User: The target is Peptidase M15 from Fibrobacter.

Target sequence: MKSEKIFPNFTLKEMLSTSTGLPNFPETWEQFVNLHSLAGFLQCVRNIYGKPIIVNSAFRSEAVNEKAGGVKSSYHLKGLAADIRGTDAKGNAELLGILKRNISQIDQLIAYRSVTSKRIRFIHVGLPEAEKKPRMQVMEK

Starting nanobody, numbered sequentially along the chain: QVQLVESGGGLVQVGGSLRLSCVVSGSVFNNPPLGWYRQAPGKRREMVADILTESITKYAGSVKGRFTISRDNAKKTSYLQMNNVKPEDTGVYYCRLRARFSYWGQGTQVTVSS

Computed backbone of the complex, before any changes:
Amino acid sequence: MKSEKIFPNFTLKEMLSTSTGLPNFPETWEQFVNLHSLAGFLQCVRNIYGKPIIVNSAFRSEAVNEKAGGVKSSYHLKGLAADIRGTDAKGNAELLGILKRNISQIDQLIAYRSVTSKRIRFIHVGLPEAEKKPRMQVMEK
Amino acid sequence: QVQLVESGGGLVQVGGSLRLSCVVSGSVFNNPPLGWYRQAPGKRREMVADILTESITKYAGSVKGRFTISRDNAKKTSYLQMNNVKPEDTGVYYCRLRARFSYWGQGTQVTVSS
């Protein structure tokens, strides 16, 4: 199950990957459905970007989210958010541009930048819950 | 715009088999989750089976081991193979596609008779 490709460029394993060492597996069917939608969205972005997208973190169990310092209302808990990056700062800027052009499908988009260089380290993208209007929030931290 | 058309419903004897089909038309990207739901008279619509990929599926407990959901993404079609049907399987069967919004078909009647 974990190594199964959901889409050509995204596996269940990488969407569940965590550096915390803690168990990280969806407990509800809706979390699986959400994670599938998230992977599909990332596949669309990947097709435009044309280069690998690295998923730092996507689905988080409650334990993983707490250890990662995530808020209790985090969309990572719902399978609706991913922290992603390209292979370098130029790729990260290109990814952000693609995501901004598709903001109408995005609930929350946050670029995390280095304090000193101001280069993008990674991007948080959150999708709206089914049937809900996206907030289309764009932020930098 | 997305449309879902169910077919294959009808009258089936207790213990018999029936295969339902759901054809998806319109622009649909990334093969969104497909599912089958049913509604008996006087009851709420309930999930019967969902499919994300060929190997990631879920079944209602009442149909597990008797029904099989599958999909053919090239044909944009989902199938529900109903085996060993029971009277409680009677109802209108609806196909559901979960994209940004849920899309539903018009339903196909399944009637299990003795």

Model: Every structure and binding effect here is computed rather than measured.

User: The first candidate is R100Y. In the binder's CDR3, Arg100 hydrogen-bonds to the backbone of target Glu131 and Lys132. Is the edit predicted to enhance affinity, reduce it or be neutral?

Model: Reduce it, so the starting design remains the current lead. Tyr100 only grazes target Pro128 and Glu131, and binder Phe101 loses contact with Glu131. The ring probably offers too little to replace the lost hydrogen bonds.

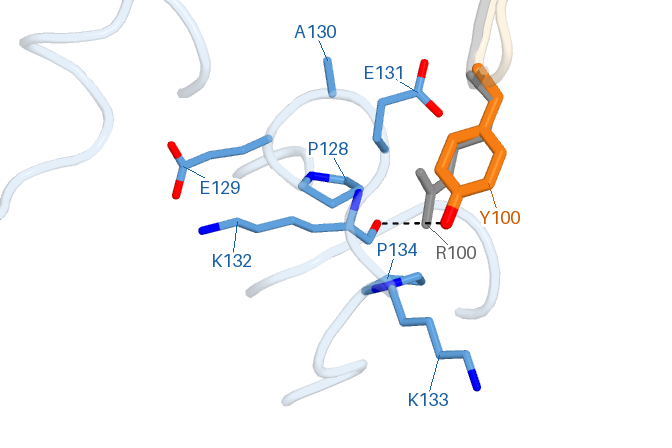
R100Y near target Pro128, Glu131 and Lys132, with the old side chain gray, the new one orange and target residues blue. Throughout, dashed lines are the polar contacts of just the one model drawn; a bond that most other predictions lack is treated as absent in the text.

User: In CDR2, Leu52 rests against Trp29, Phe32, Val33 and His36 on a target helix. Would you keep L52I or drop it?

Model: Keep it; predicted binding improves, making this the current lead. Ile52 touches the same residues, while binder Pro33 and Ser102 lose contacts. Its branching may suit this largely hydrophobic patch, though the contacts don't explain the gain.

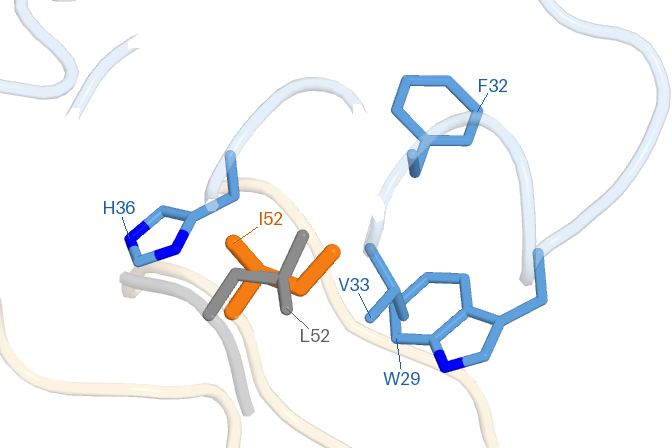
L52I against target Trp29, Phe32, Val33 and His36.

User: Next are T57I and R100A together. Binder Thr57 brushes target Trp29, and Arg100 shares a backbone hydrogen bond with target Glu131. Which is predicted to bind more tightly, this candidate or the current lead?

Model: The current lead. Ile57 stays peripheral, Ala100 keeps the backbone bond, and binder Ser102 regains one to Glu131. Those contacts don't account for the decline, and neither edit can be singled out.

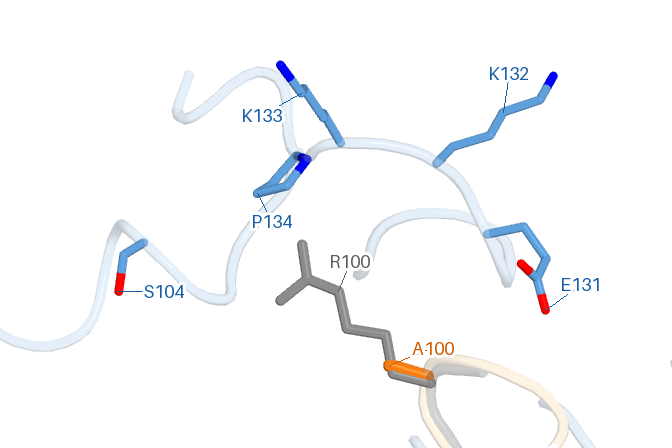
R100A near target Glu131 and Lys132.

User: Binder Phe101 leans on target Glu131, which Ser102 only skims. If I skip F101L with S102T, do I miss a better predicted binder?

Model: Yes, it is predicted to bind better and becomes the current lead. Leu101 makes little contact, but Thr102 hydrogen-bonds to Glu131 through both its backbone and its side chain. That polar anchoring may help, though the edits aren't tested separately.

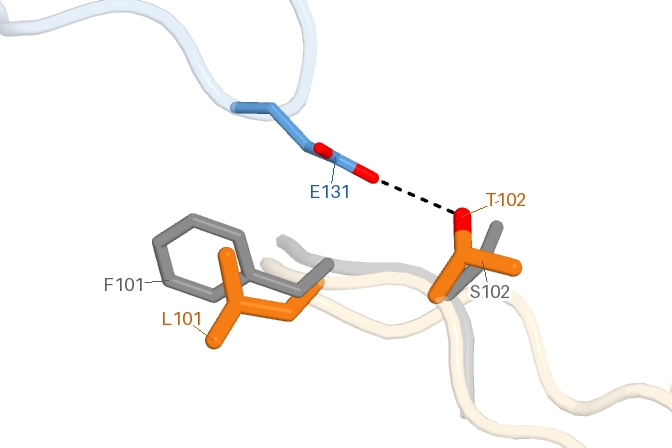
F101L and S102T beside target Glu131.

User: How would you classify I56L with R100A? Binder Ile56 touches target Trp29 and Phe32, while Arg100 lies against Glu131 and bonds to the Glu131 and Lys132 backbone.

Model: Affinity-enhancing in the prediction, so both edits join the current lead. The pose shifts: Leu56 meets target Met1 and Trp29, and Ala100 nestles against Phe41, Gln105 and Leu127. Binder Phe29 takes over from Asn30 at target Phe7 and Gly40. A small side chain at 100 plausibly permits this new seating, but R100A was also in a losing pair, so context seems to matter.

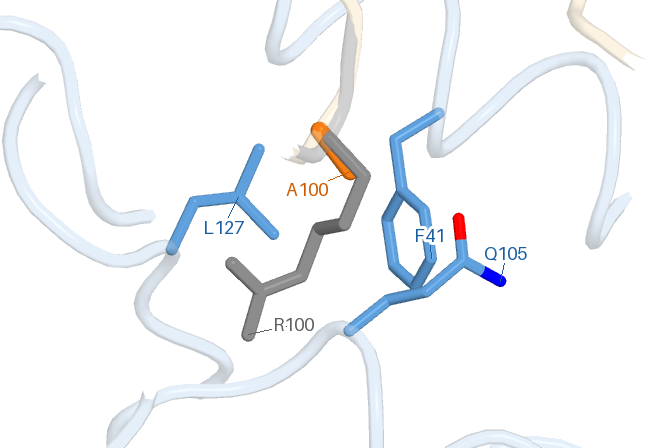
R100A by target Phe41, Gln105 and Leu127, with the old binder laid onto the new pose.

User: In CDR1, Phe29 covers target Phe7, Ser37, Gly40, Phe41 and Cys44. Binder Asp50 touches and hydrogen-bonds to target Trp29. Keep or drop F29Y with D50N?

Model: Drop it; predicted binding suffers badly. Asn50 preserves the Trp29 contacts, but Tyr29 retains only Cys44. The added hydroxyl may not fit where the ring sat, though removing Asp50's charge could also matter.

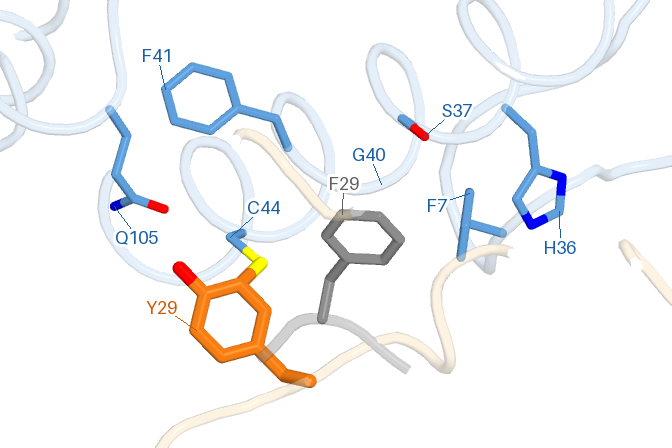
F29Y near target Phe7, Ser37, Gly40, Phe41 and Cys44.

User: Binder Pro33 sits against target Val33 and His36. How does P33F compare with the current lead?

Model: The current lead is predicted to bind far more tightly. Phe33 touches target Trp29 and Val33 but leaves His36, while binder Ile52 loses Val33 and Phe29 loses Ser37. The bulky ring probably crowds its neighbors along the helix.

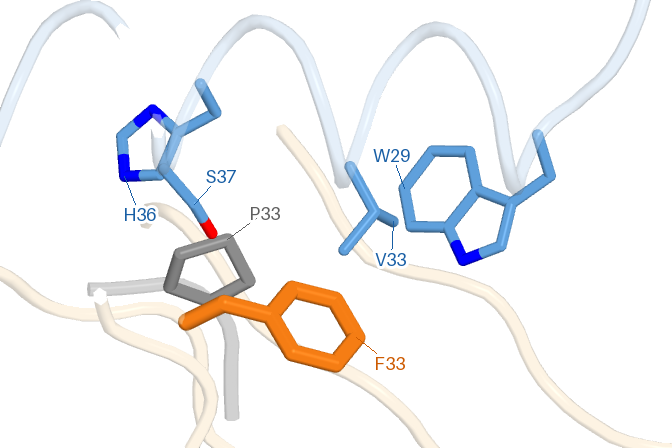
P33F by target Trp29, Val33 and His36.

User: Binder Arg98 touches target Val33 and Ala130 and hydrogen-bonds to Ser37 and Pro128. Thr102 rests on target Glu131 and bonds to its backbone. Would passing over R98F with T102V cost me a better binder?

Model: No, predicted binding falls sharply, and the candidate has no reliable modelled position on the target. Both edits remove side-chain hydrogen bonding, a plausible cause, but their effects can't be separated.

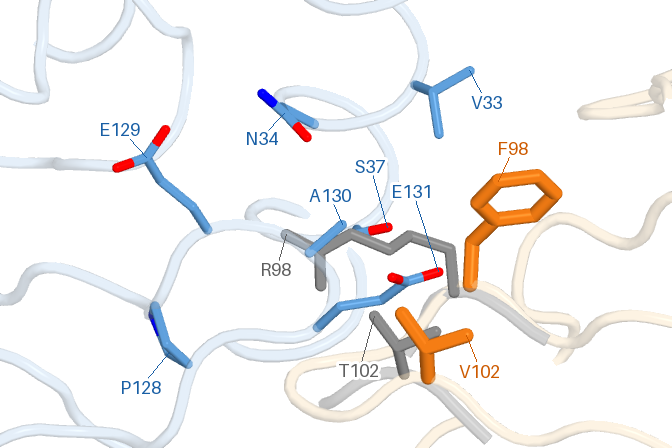
R98F and T102V near target Val33, Ser37, Pro128 and Glu131.

User: How would you classify I52F with T102A? Binder Ile52 occupies the patch from target Trp29 to His36, and Thr102 holds Glu131.

Model: Strongly affinity-reducing in the prediction. The binding arrangement is too uncertain to assign contacts. Phenylalanine may overfill a site that accepts leucine and isoleucine, and alanine lacks threonine's hydroxyl; either could be responsible.

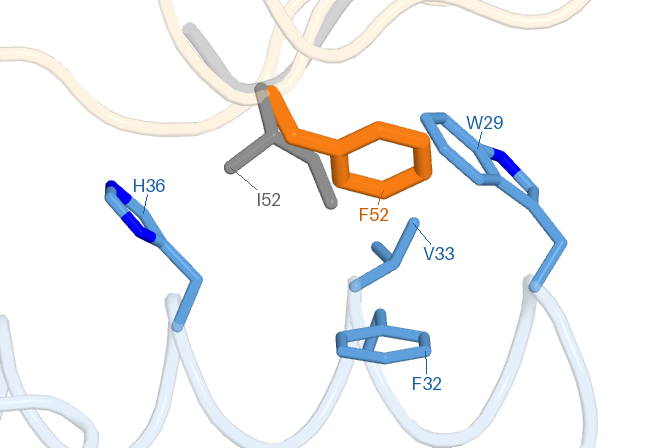
I52F by target Trp29, Phe32, Val33 and His36, with the variant laid onto the earlier design's pose.

User: Binder Lys58 lies along target Trp29, and Ala100 meets Phe41, Gln105 and Leu127. Is K58Y with A100V worth keeping?

Model: Drop it; predicted binding is much weaker. Both new residues keep the same partners, yet binder Phe29 loses target Phe7, Ser37 and Gly40. Added bulk at either position may nudge the binder out of place.

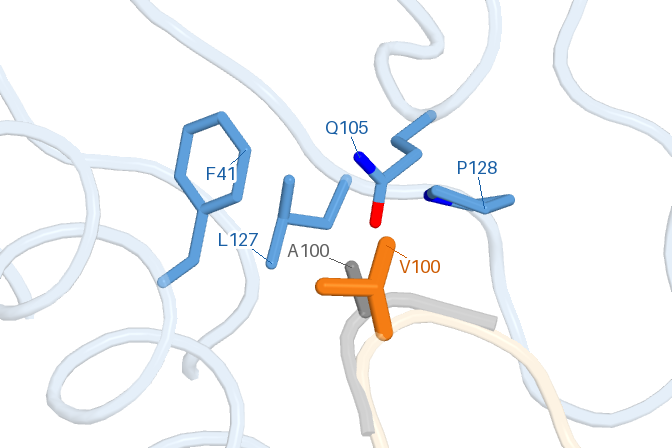
A100V against target Phe41, Gln105 and Leu127.

User: Now T57E with T102N, where binder Thr57 grazes target Trp29 and Thr102 bonds to the Glu131 backbone. Does the prediction favor this candidate or the current lead?

Model: The current lead, by a wide margin. Glu57 still makes little contact. Asn102 touches target Ala130 and hydrogen-bonds to Glu131, but no longer to its backbone. Threonine's geometry may matter, or the new negative charge at 57 may be unwelcome.

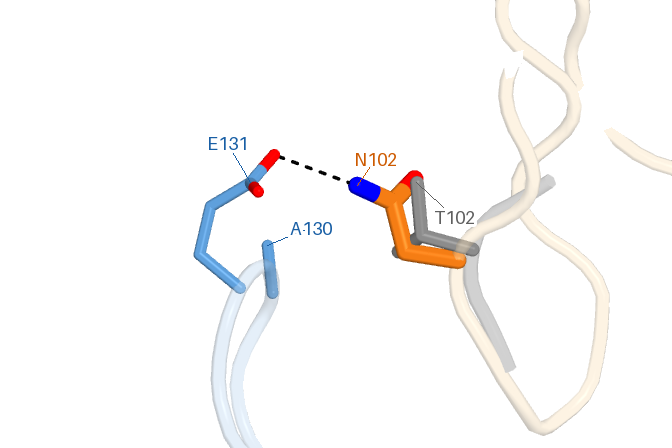
T102N beside target Ala130 and Glu131.

User: P33L replaces the binder proline touching target Val33 and His36. Would I miss an improvement by leaving it out?

Model: No, predicted binding is about the same, and the current lead stays. Leu33 keeps only Val33. Binder Asn31 and Thr53 reach target Ile6, while Ile52 loses Val33 and Ala100 loses Phe41. Those gains and losses may cancel.

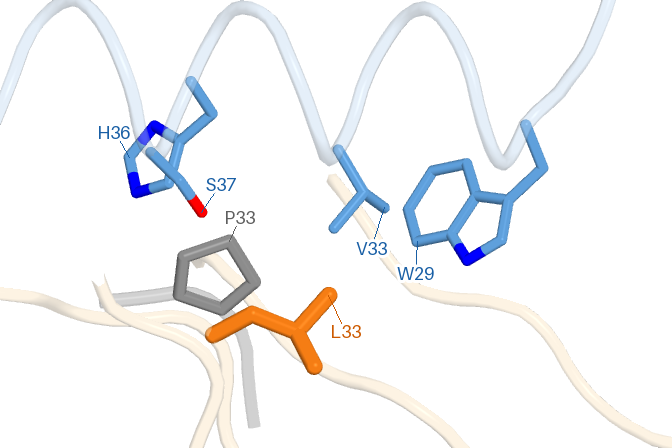
P33L near target Val33 and His36.

User: Binder Leu56 touches target Met1 and Trp29, and Lys58 also touches Trp29. Is L56I with K58Y enhancing, reducing or neutral?

Model: Reducing, by prediction. Both keep Trp29, but the Met1 contact goes. Binder Phe29 again leaves target Phe7, Ser37 and Gly40, with Asn30 moving in. Both K58Y candidates show this retreat, which suggests tyrosine contributes without isolating it.

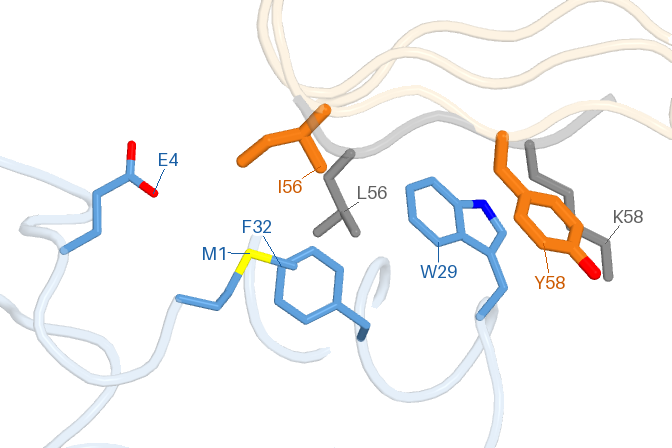
L56I and K58Y near target Met1 and Trp29.

User: Binder Phe29 spans target Phe7 and the helix from Ser37 to Cys44, while Pro32 has no consistent contact. Keep or drop F29Q with P32L?

Model: Keep it; predicted binding improves, giving a new current lead. Gln29 touches target Phe7, Gln43 and Cys44, and Leu32 adds a hydrophobic contact with Phe7. Sharing that ring between them may help, though neither edit is tested alone.

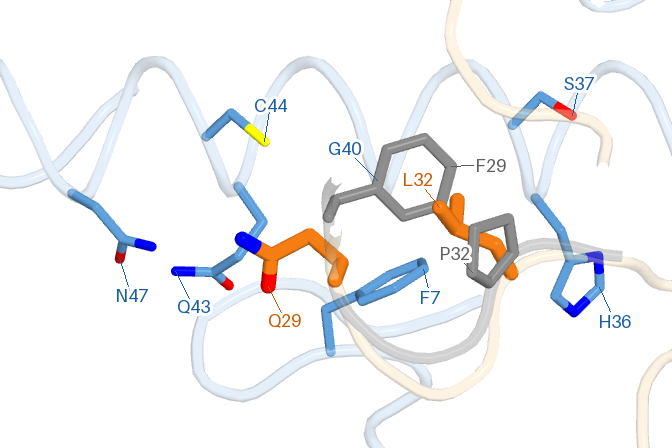
F29Q and P32L near target Phe7, Gln43 and Cys44.

User: Binder Gln29 meets target Phe7, Gln43 and Cys44, and Asn31 touches Phe7. How does Q29F with N31G compare with the current lead?

Model: They look equivalent in predicted binding, so the current lead stays. Phe29 finds no lasting contact, and Gly31 only brushes target Ile6, Phe7 and His36. Binder Val28 picks up Phe7 and Cys44, perhaps compensating.

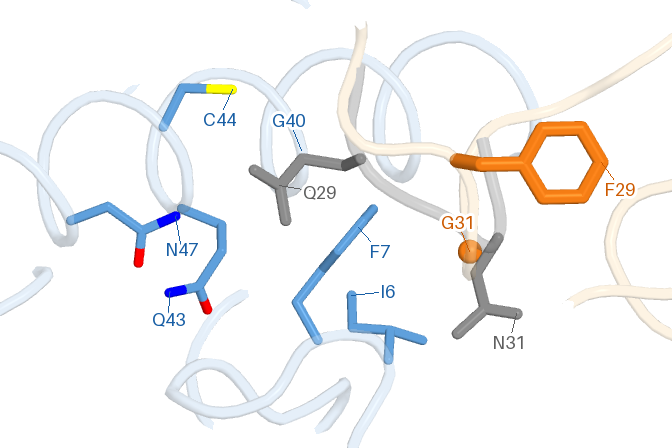
Q29F and N31G near target Ile6, Phe7, Gln43 and Cys44.

User: Which design is best overall, and what does this target want?

Model: The design carrying F29Q, P32L, L52I, I56L, R100A, F101L and S102T is predicted to bind far better than the start, with a confidently modelled interface.

Final sequence: QVQLVESGGGLVQVGGSLRLSCVVSGSVQNNLPLGWYRQAPGKRREMVADIITESLTKYAGSVKGRFTISRDNAKKTSYLQMNNVKPEDTGVYYCRLRAALTYWGQGTQVTVSS

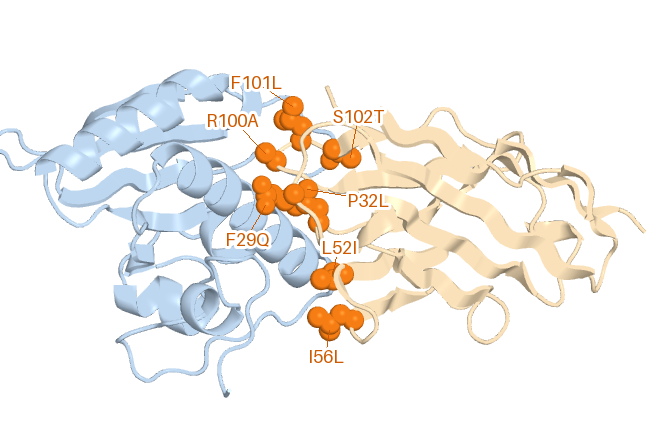
The final complex, with the target pale blue, the binder pale orange and side chains that differ from the start as orange spheres.

Along the target helix from Trp29 to His36, the predictions favor aliphatic binder residues: Ile52, Leu56, and proline or leucine at 33. Binder Asp50 and Lys58 also engage Trp29.

In CDR3, they favor Arg98, which in the final model forms a salt bridge with target Glu30 and hydrogen-bonds to Asn34 and Ser37. In this pose, small Ala100 suits target Phe41, Gln105 and Leu127, Leu101 meets Gln105 and Pro134, and Thr102 holds the Glu131 backbone. In CDR1, they favor covering target Phe7 with Leu32 and a neighbor, and several arrangements appear to serve.

The predictions disfavor phenylalanine at binder position 33. With less certainty, because the edits come in pairs, they also disfavor new aromatics at 52, 58 or 98, tyrosine at 29, extra bulk at 100 and replacing Thr102.